Side-chain swaps in a nanobody modelled against an MmcQ/YjbR family protein

The target was an MmcQ/YjbR family DNA-binding protein, or possibly one domain of it. The site lay mainly along its C-terminal helices and tail, where acidic side chains sit beside hydrophobic ones. The binder was a 118-residue nanobody.

Target sequence: MADWYDVARIAAALPETDEQTPRTWRVRKKRIAWERPLRKADLAALGADAPTGDILGVRVSDEGVKLALVADDPAVYFTTPHFDGYPIVLIRLAAIEPDELEELVTEAWLTQAPATLVEKFLADVQ

Starting nanobody: QVQLQESGGGLVQAGGSLRLSCAASGTEYTPFLMGWYRQAPGKERELVAGITKRGSTTYADSVKSRFTISRDNAKNTVYLQMNSLKPEDTAVYYCAARPRPSEPQLYWGQGTQVTVSS

A model of the two together, with the target as the first chain:
């Protein structure tokens, strides 16, 4: 359902977010979302169940959020032992709906952006 | 169409506590973002705290450690626990919601008065 153009479009709408490295998005210097193909150790750990296709790594606020996403929709969200203890979830890009992708990438931005940018993003016009 | 109803405001002495609640209705989806803003007389409306449906929070520096935002997605309700209240926290507190990240503007409640006396 989603693709790399969707990720780029969503990230382009977020303040001070850029793609200086292909398929890696940062708010200022902090990475929020990136292409993360499975590595040899990941494939060994996941075995026959290893997802195929494009994989997006996304920052989340904490490991509890990661585990909740994986439990709620394992067809979309997963992790590997490499990420144990890190607030990062892996997404099967072709399986996620664009509206849900927008929420995840926007939330990643909210966790990494400076407080002044977050306040401006959350503010409404008076 | 999201409608927001605040409750829990009132008069309290400095050092006291209040708990604000805001229920969202008129939507079948859990709003992406809910939060609290406040406006004191003669000042601009400012963000107090926000929380995403997945639990990521933000706070204004002036309320950090004293206020706690939480939400119950099953009830589409957001809460603001305000402890160690100060006279400068006196304001009308507005609940706000952004149903989707791309929503061009927030939906607002009508506000609830919080008055902190010396």
């Amino acid at each position: 359902m989603a693709d790399w153009y969707d990720v780029a479009r969503i990230a382009a709408a977020l303040p001070e977010t850029d793609e200086q490295t292909p398929r890696t998005w940062r708010v200022r210097k902090k990475r929020i979302a990136w292409e993360r193909p499975l590595r040899k150790a990941d494939l060994a750990a996941l075995g026959a169940d290893a997802p195929t296709g494009d994989i997006l790594g996304v920052r989340v606020s904490d490991e509890g959020v990661k585990l909740a996403l994986v439990a709620d929709d394992p067809a979309v969200y997963f992790t590997t032992p490499h990420f144990d203890g890190y607030p990062i979830v892996l997404i099967r890009l072709a399986a996620i709906e664009p509206d849900e992708l927008e929420e995840l990438v926007t939330e990643a931005w909210l966790t990494q952006a400076p407080a002044t940018l977050v306040e401006k993003f959350l503010a409404d016009v008076q | 169409q999201v409608q927001l109803q605040e409750s829990g405001g009132g008069l309290v002495q400095a050092g006291g506590s209040l708990r604000l609640s805001c229920a969202a209705s008129g939507t079948e989806y859990t709003p992406f973002l809910m939060g609290w803003y406040r406006q004191a007389p003669g000042k601009e409306r400012e963000l107090v705290a926000g929380i995403t449906k997945r639990g990521s929070t933000t706070y204004a520096d002036s309320v950090k450690s004293r206020f706690t935002i939480s939400r119950d997605n099953a009830k589409n309700t957001v809460y603001l626990q305000m402890n160690s209240l100060k006279p400068e926290d006196t304001a009308v507190y507005y609940c706000a919601a952004r149903p989707r990240p791309s929503e061009p503007q927030l939906y607002w409640g009508q506000g609830t008065q919080v008055t902190v006396s010396s």

All structures here were computed, and the effect of each swap was inferred from those models rather than measured. Numbering runs sequentially along each chain and follows no antibody scheme.

In the starting model, the binder's Phe32 in CDR1 lay against the target's Glu103, Thr106 and Leu110. From CDR2, Lys53 and Arg54 formed salt bridges with target Glu103, while Thr52 and Ser56 hydrogen-bonded to target Glu107. Framework residues Tyr37 and Leu47 met the target around Leu122, and CDR3 contributed Arg98 and Pro101. Each step was made on the best design so far and compared with it.

The first step, L33S/Y59L, gave a variant predicted to bind far less tightly than the starting design. The binder's Leu33 in CDR1 had rested on target Leu122, while Tyr59 in CDR2 had only grazed target Glu119. The variant could not be placed reliably, so its new contacts were unknown. Trading leucine for a small polar serine may have removed useful hydrophobic contact, but neither swap was tested alone.

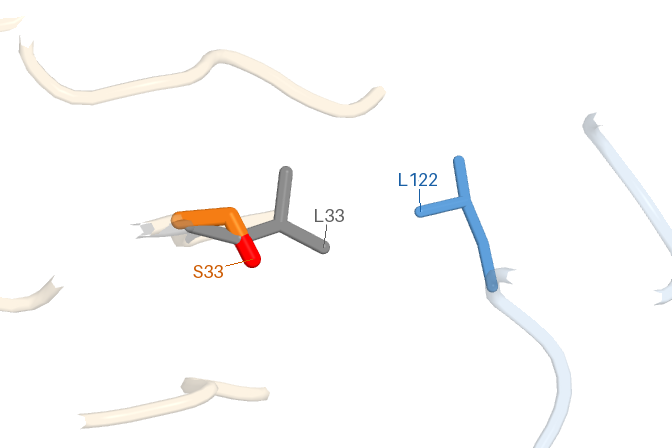
L33S near target Leu122, with the variant laid onto the earlier pose, the old side chain in gray, the new one in orange and the target in blue. Dashes in these pictures mark polar contacts in a single prediction; only those that persist from model to model count as bonds in the text.

The predicted outcome of T52I/S102D was a large loss of binding. In CDR2, Ile52 still touched target Glu107 but had no hydroxyl to offer it, and the binder's Ser56 lost its hydrogen bond to that glutamate too. In CDR3, Asp102 put a negative charge near the target's Glu102, which serine had only brushed. Charge repulsion, a carboxylate left against a greasy side chain, or both could have been responsible.

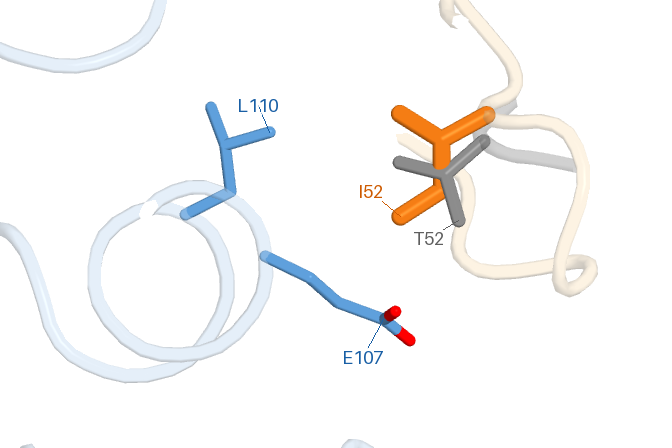
T52I with target Glu107 and Leu110.

F32I/R54V came out far behind the best design so far in the prediction. It replaced both the binder's aromatic ring on the target helix and an arginine that had paired with target Glu103 and lain against Glu107. No trustworthy pose emerged, and the loss could not be divided between the swaps.

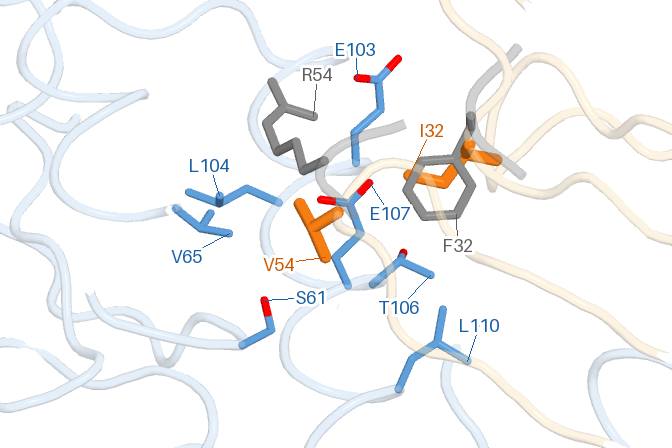
R54V and F32I with target residues including Glu103, Thr106, Glu107 and Leu110.

The R54L variant was modelled to engage the target about as strongly as the best design so far. Leucine gave up the salt bridge to target Glu103, kept contact with Glu107 and reached Val65. Elsewhere, the binder's Ser102 gained a hydrogen bond to target Glu102, and its Ser56 lost one to target Ser61. The arginine's charge seemed dispensable, perhaps because hydrophobic contact made up for it. The swap was not kept.

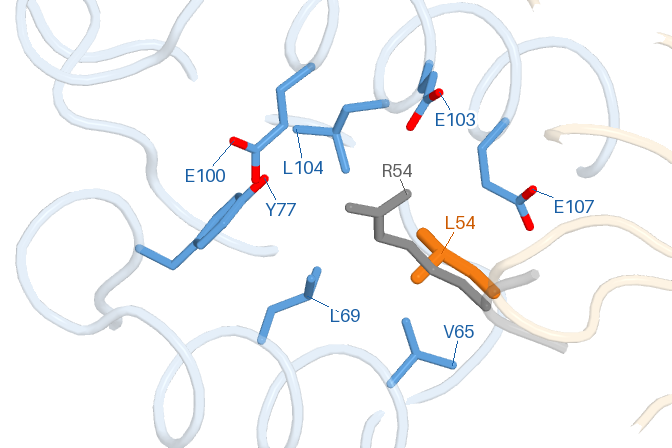
R54L with target residues including Val65, Glu103 and Glu107.

For F32I alone, the computed verdict was sharply reduced binding. Isoleucine retained contact with target Glu103 but no longer packed against Thr106 or Leu110, and the binder's Ser56 lost its hydrogen bonds to target Ser61 and Glu107. A short, branched side chain apparently could not span the helix as the ring had. This swap was therefore enough to account for the earlier loss with F32I/R54V.

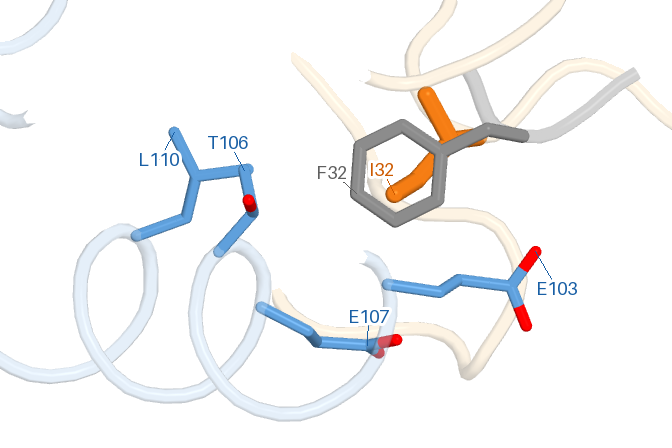
F32I with target Glu103, Thr106, Glu107 and Leu110.

The next step was F32T, and a severe impairment of binding was predicted. The model offered no dependable placement to inspect. Threonine is smaller and more polar than isoleucine, so it was presumably also unable to cover the surface between target Glu103 and Leu110.

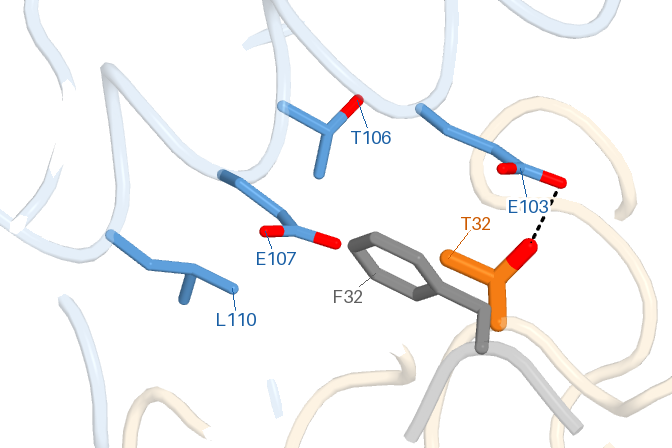
F32T with target Glu103, Thr106, Glu107 and Leu110.

The T58Y/S102N variant was predicted to bind more tightly than the best design so far. In CDR2, Thr58 had packed only against target Val118, whereas tyrosine reached Leu110, Val118 and Leu122, a hydrophobic patch well suited to a broad ring. In CDR3, Asn102 donated a hydrogen bond to target Glu102 from a neutral amide. The binder's Arg54 also settled against target Leu104. Either swap could have supplied the gain, and both were carried forward.

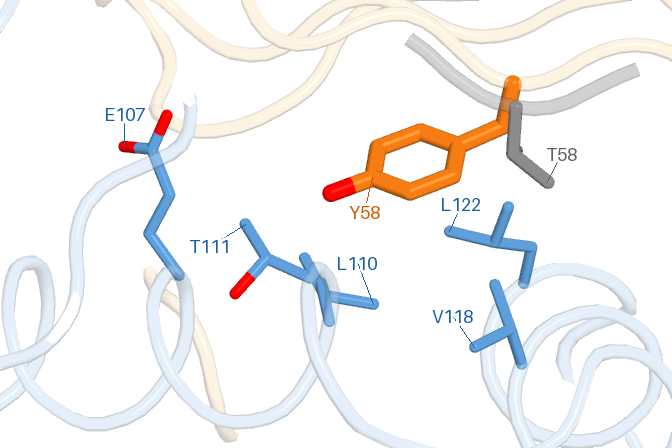
T58Y with target residues including Leu110, Val118 and Leu122.

F32K/Y58I led to a large predicted loss of binding. It removed the binder's rings from both sides of target Leu110, and the model found no convincing pose. Lysine might look a good match for an acidic helix, but it lacks phenylalanine's flat face. Given the earlier results at position 32, F32K was a plausible cause, leaving the effect of Y58I unknown.

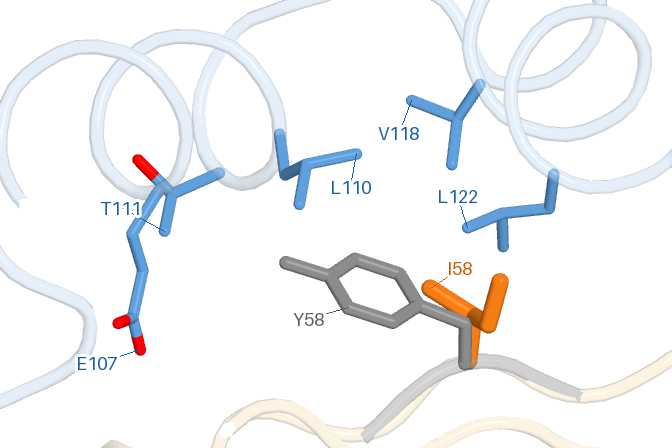
Y58I, with the variant laid onto the earlier pose, near target residues including Leu110, Val118 and Leu122.

R54K/L106T was expected to fall behind the best design so far. By then the binder's Arg54 bridged target Glu100 and Glu103 and lay against Leu104 and Glu107. Lysine kept Glu100 and Glu107 and reached Leu69, but let go of Glu103 and Leu104. In CDR3, threonine at 106 only skimmed the target's tail, much as leucine had, and the binder's Tyr58 slipped off target Leu122. Since Leu54 had managed without the Glu103 salt bridge, these contacts did not clearly explain the decline.

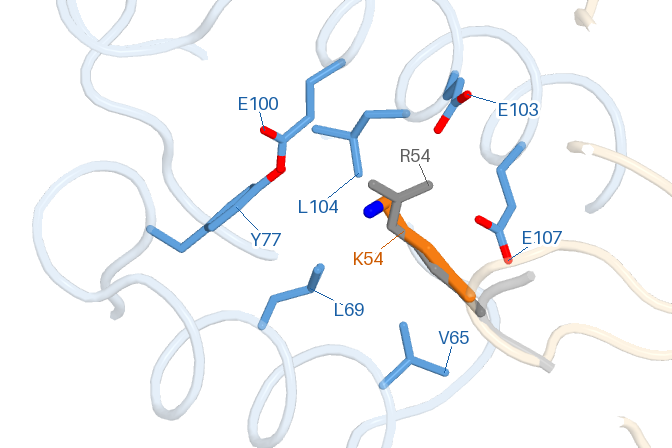
R54K with target residues including Leu69, Glu100, Glu103 and Glu107.

In the model, F32N/Q105K engaged the target far less strongly than the best design so far. Asn32 held on to target Glu103 alone. The binder's Leu33 also came off target Leu122, and its Tyr58 came off Leu110, suggesting that the disturbance spread across the hydrophobic patch. Lys105 in CDR3 just grazed target Gln126, where glutamine had made no lasting contact. The missing ring was the likelier cause.

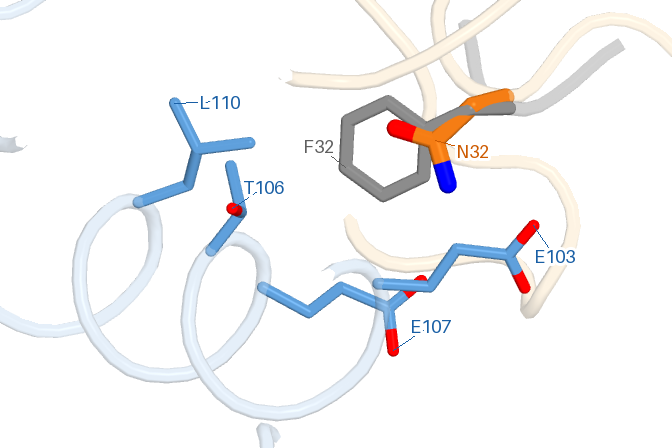
F32N with target Glu103, Thr106, Glu107 and Leu110.

The verdict on R54H/N102Y was essentially unchanged predicted binding. His54 gave up the arginine's salt bridges, but hydrogen-bonded to target Glu107 and packed against it and Leu69. The binder's Tyr102 leaned on target Glu102 in place of asparagine's hydrogen bond. Both positions appeared to accept other kinds of contact, although opposing effects could have cancelled. Neither swap was kept.

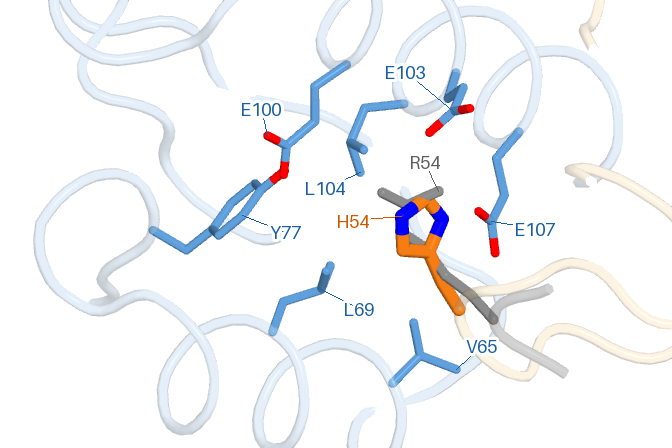
R54H with target residues including Leu69, Glu100, Glu103 and Glu107.

With F32L/N102F, the model pointed to heavily impaired binding. Leu32 touched target Glu103, Thr106 and Glu107 but missed Leu110. Phe102 exchanged the hydrogen bond to target Glu102 for packing against it, Ala13 and Leu14. The binder's Tyr58 left target Leu110 and hydrogen-bonded to Glu119, while its Ser56 lost the bond to Glu107. A ring at 102 had been tolerated in the previous step, so suspicion fell on position 32, where hydrophobicity alone seemed insufficient.

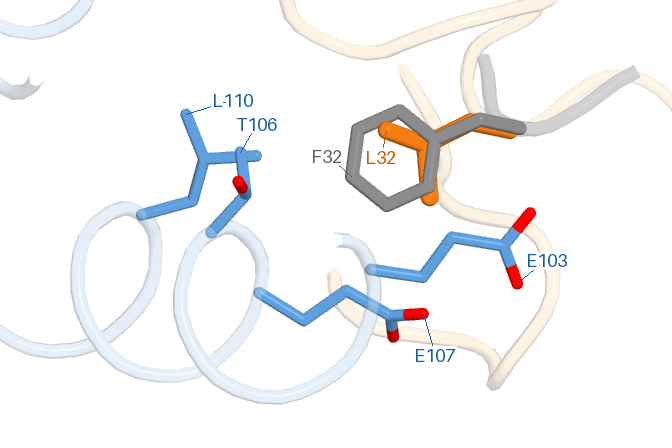
F32L with target Glu103, Thr106, Glu107 and Leu110.

The S56G/Q105N variant was predicted to bind about as tightly as the best design so far. Glycine abandoned serine's hydrogen bonds to target Ser61 and Glu107, and the binder's Thr52 lost its bond to Glu107 as well. Position 105 still had no stable contact. Those hydrogen bonds evidently added little net benefit, perhaps because water could replace them, which made their loss a weak explanation for T52I/S102D. The swaps were not carried forward.

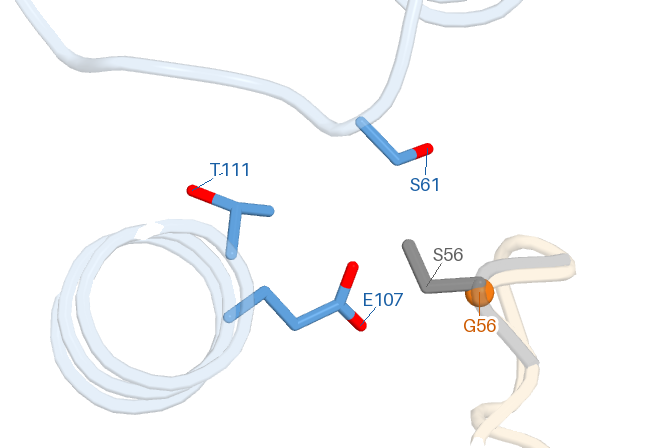
S56G with target Ser61, Glu107 and Thr111.

The outcome of P104R was a predicted gain in binding. This CDR3 proline had scarcely reached target Asp124. Arginine formed a salt bridge with it, hydrogen-bonded to its backbone, and engaged Gln126 through packing and a backbone-to-backbone hydrogen bond, something proline cannot donate. The binder's Leu106 and Trp108 also bonded to the Gln126 backbone, and its Tyr37 met target Val125. In exchange, the binder's Leu33, Arg54 and Arg98 lost their respective contacts with target Leu122, Glu100 and Phe121. Both the added charge and a freer backbone may have helped capture the tail. The swap was kept.

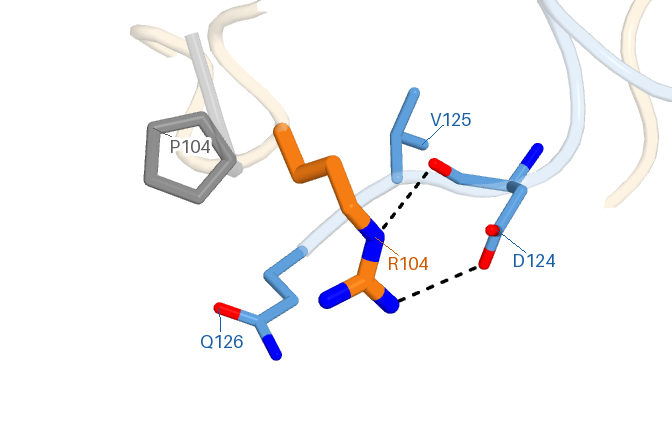
P104R with target Asp124, Val125 and Gln126.

L33Y/S56V came out ahead of the best design so far in the prediction. Tyr33 restored the packing on target Leu122 that leucine had largely lost. Val56 traded serine's hydrogen bonds for contact with target Leu110 and Thr111 while staying against Glu107. The binder's Lys53 packed on target Glu103, its Arg54 gained a backbone hydrogen bond with Glu107, and its Arg98 recovered the bond to the Phe121 backbone. However, binder Arg104 lost its bonds to target Asp124, and Tyr37 left Val125. Fuller coverage of the hydrophobic patch probably outweighed those losses, though the swaps could not be credited separately. Both were kept.

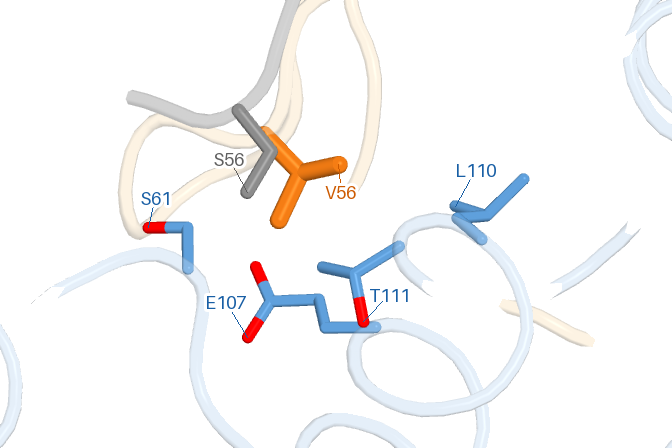
S56V with target Ser61, Glu107, Leu110 and Thr111.

That last variant was the best overall, carrying L33Y/S56V/T58Y/S102N/P104R. Its interface was modelled confidently, and its predicted binding was far better than that of the start.

Final nanobody: QVQLQESGGGLVQAGGSLRLSCAASGTEYTPFYMGWYRQAPGKERELVAGITKRGVTYYADSVKSRFTISRDNAKNTVYLQMNSLKPEDTAVYYCAARPRPNERQLYWGQGTQVTVSS

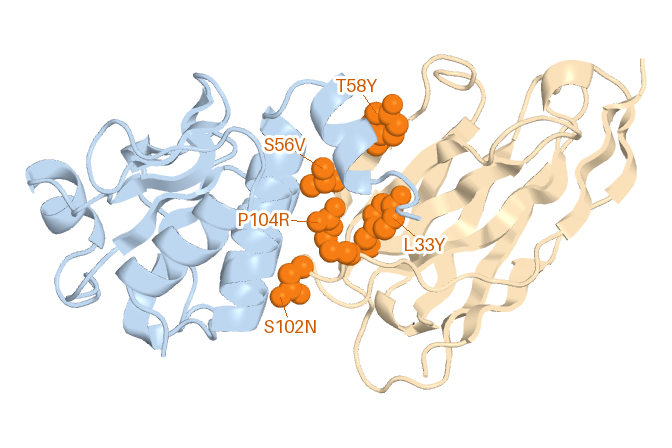
The final complex, with the target in pale blue, the binder in pale orange and the changed side chains as orange spheres.

For this target, the predictions favored above all a phenylalanine at binder position 32, spanning the helix from target Glu103 to Leu110. Every variant that replaced it fared far worse, though no other aromatic was tried. They also favored covering the patch of target Leu110, Val118 and Leu122, with tyrosines at binder positions 33 and 58 and a small hydrophobic residue at 56, each of which arrived as part of a pair.

Along the target's acidic stretch from Asp99 to Glu107, the best model used the binder's Lys53, Arg54 and Arg100 for salt bridges and Thr52 for a hydrogen bond, although position 54 tolerated uncharged residues. Toward the tail, the binder's Tyr37 and Arg98 held the target backbone, and arginine was favored over proline at 104 even though its salt bridge did not persist. The clearest thing to avoid was losing the ring at 32. On weaker evidence from paired swaps, the predictions also argued against a small polar residue at 33, isoleucine at 52, and an acidic residue at 102 facing the target's Glu102.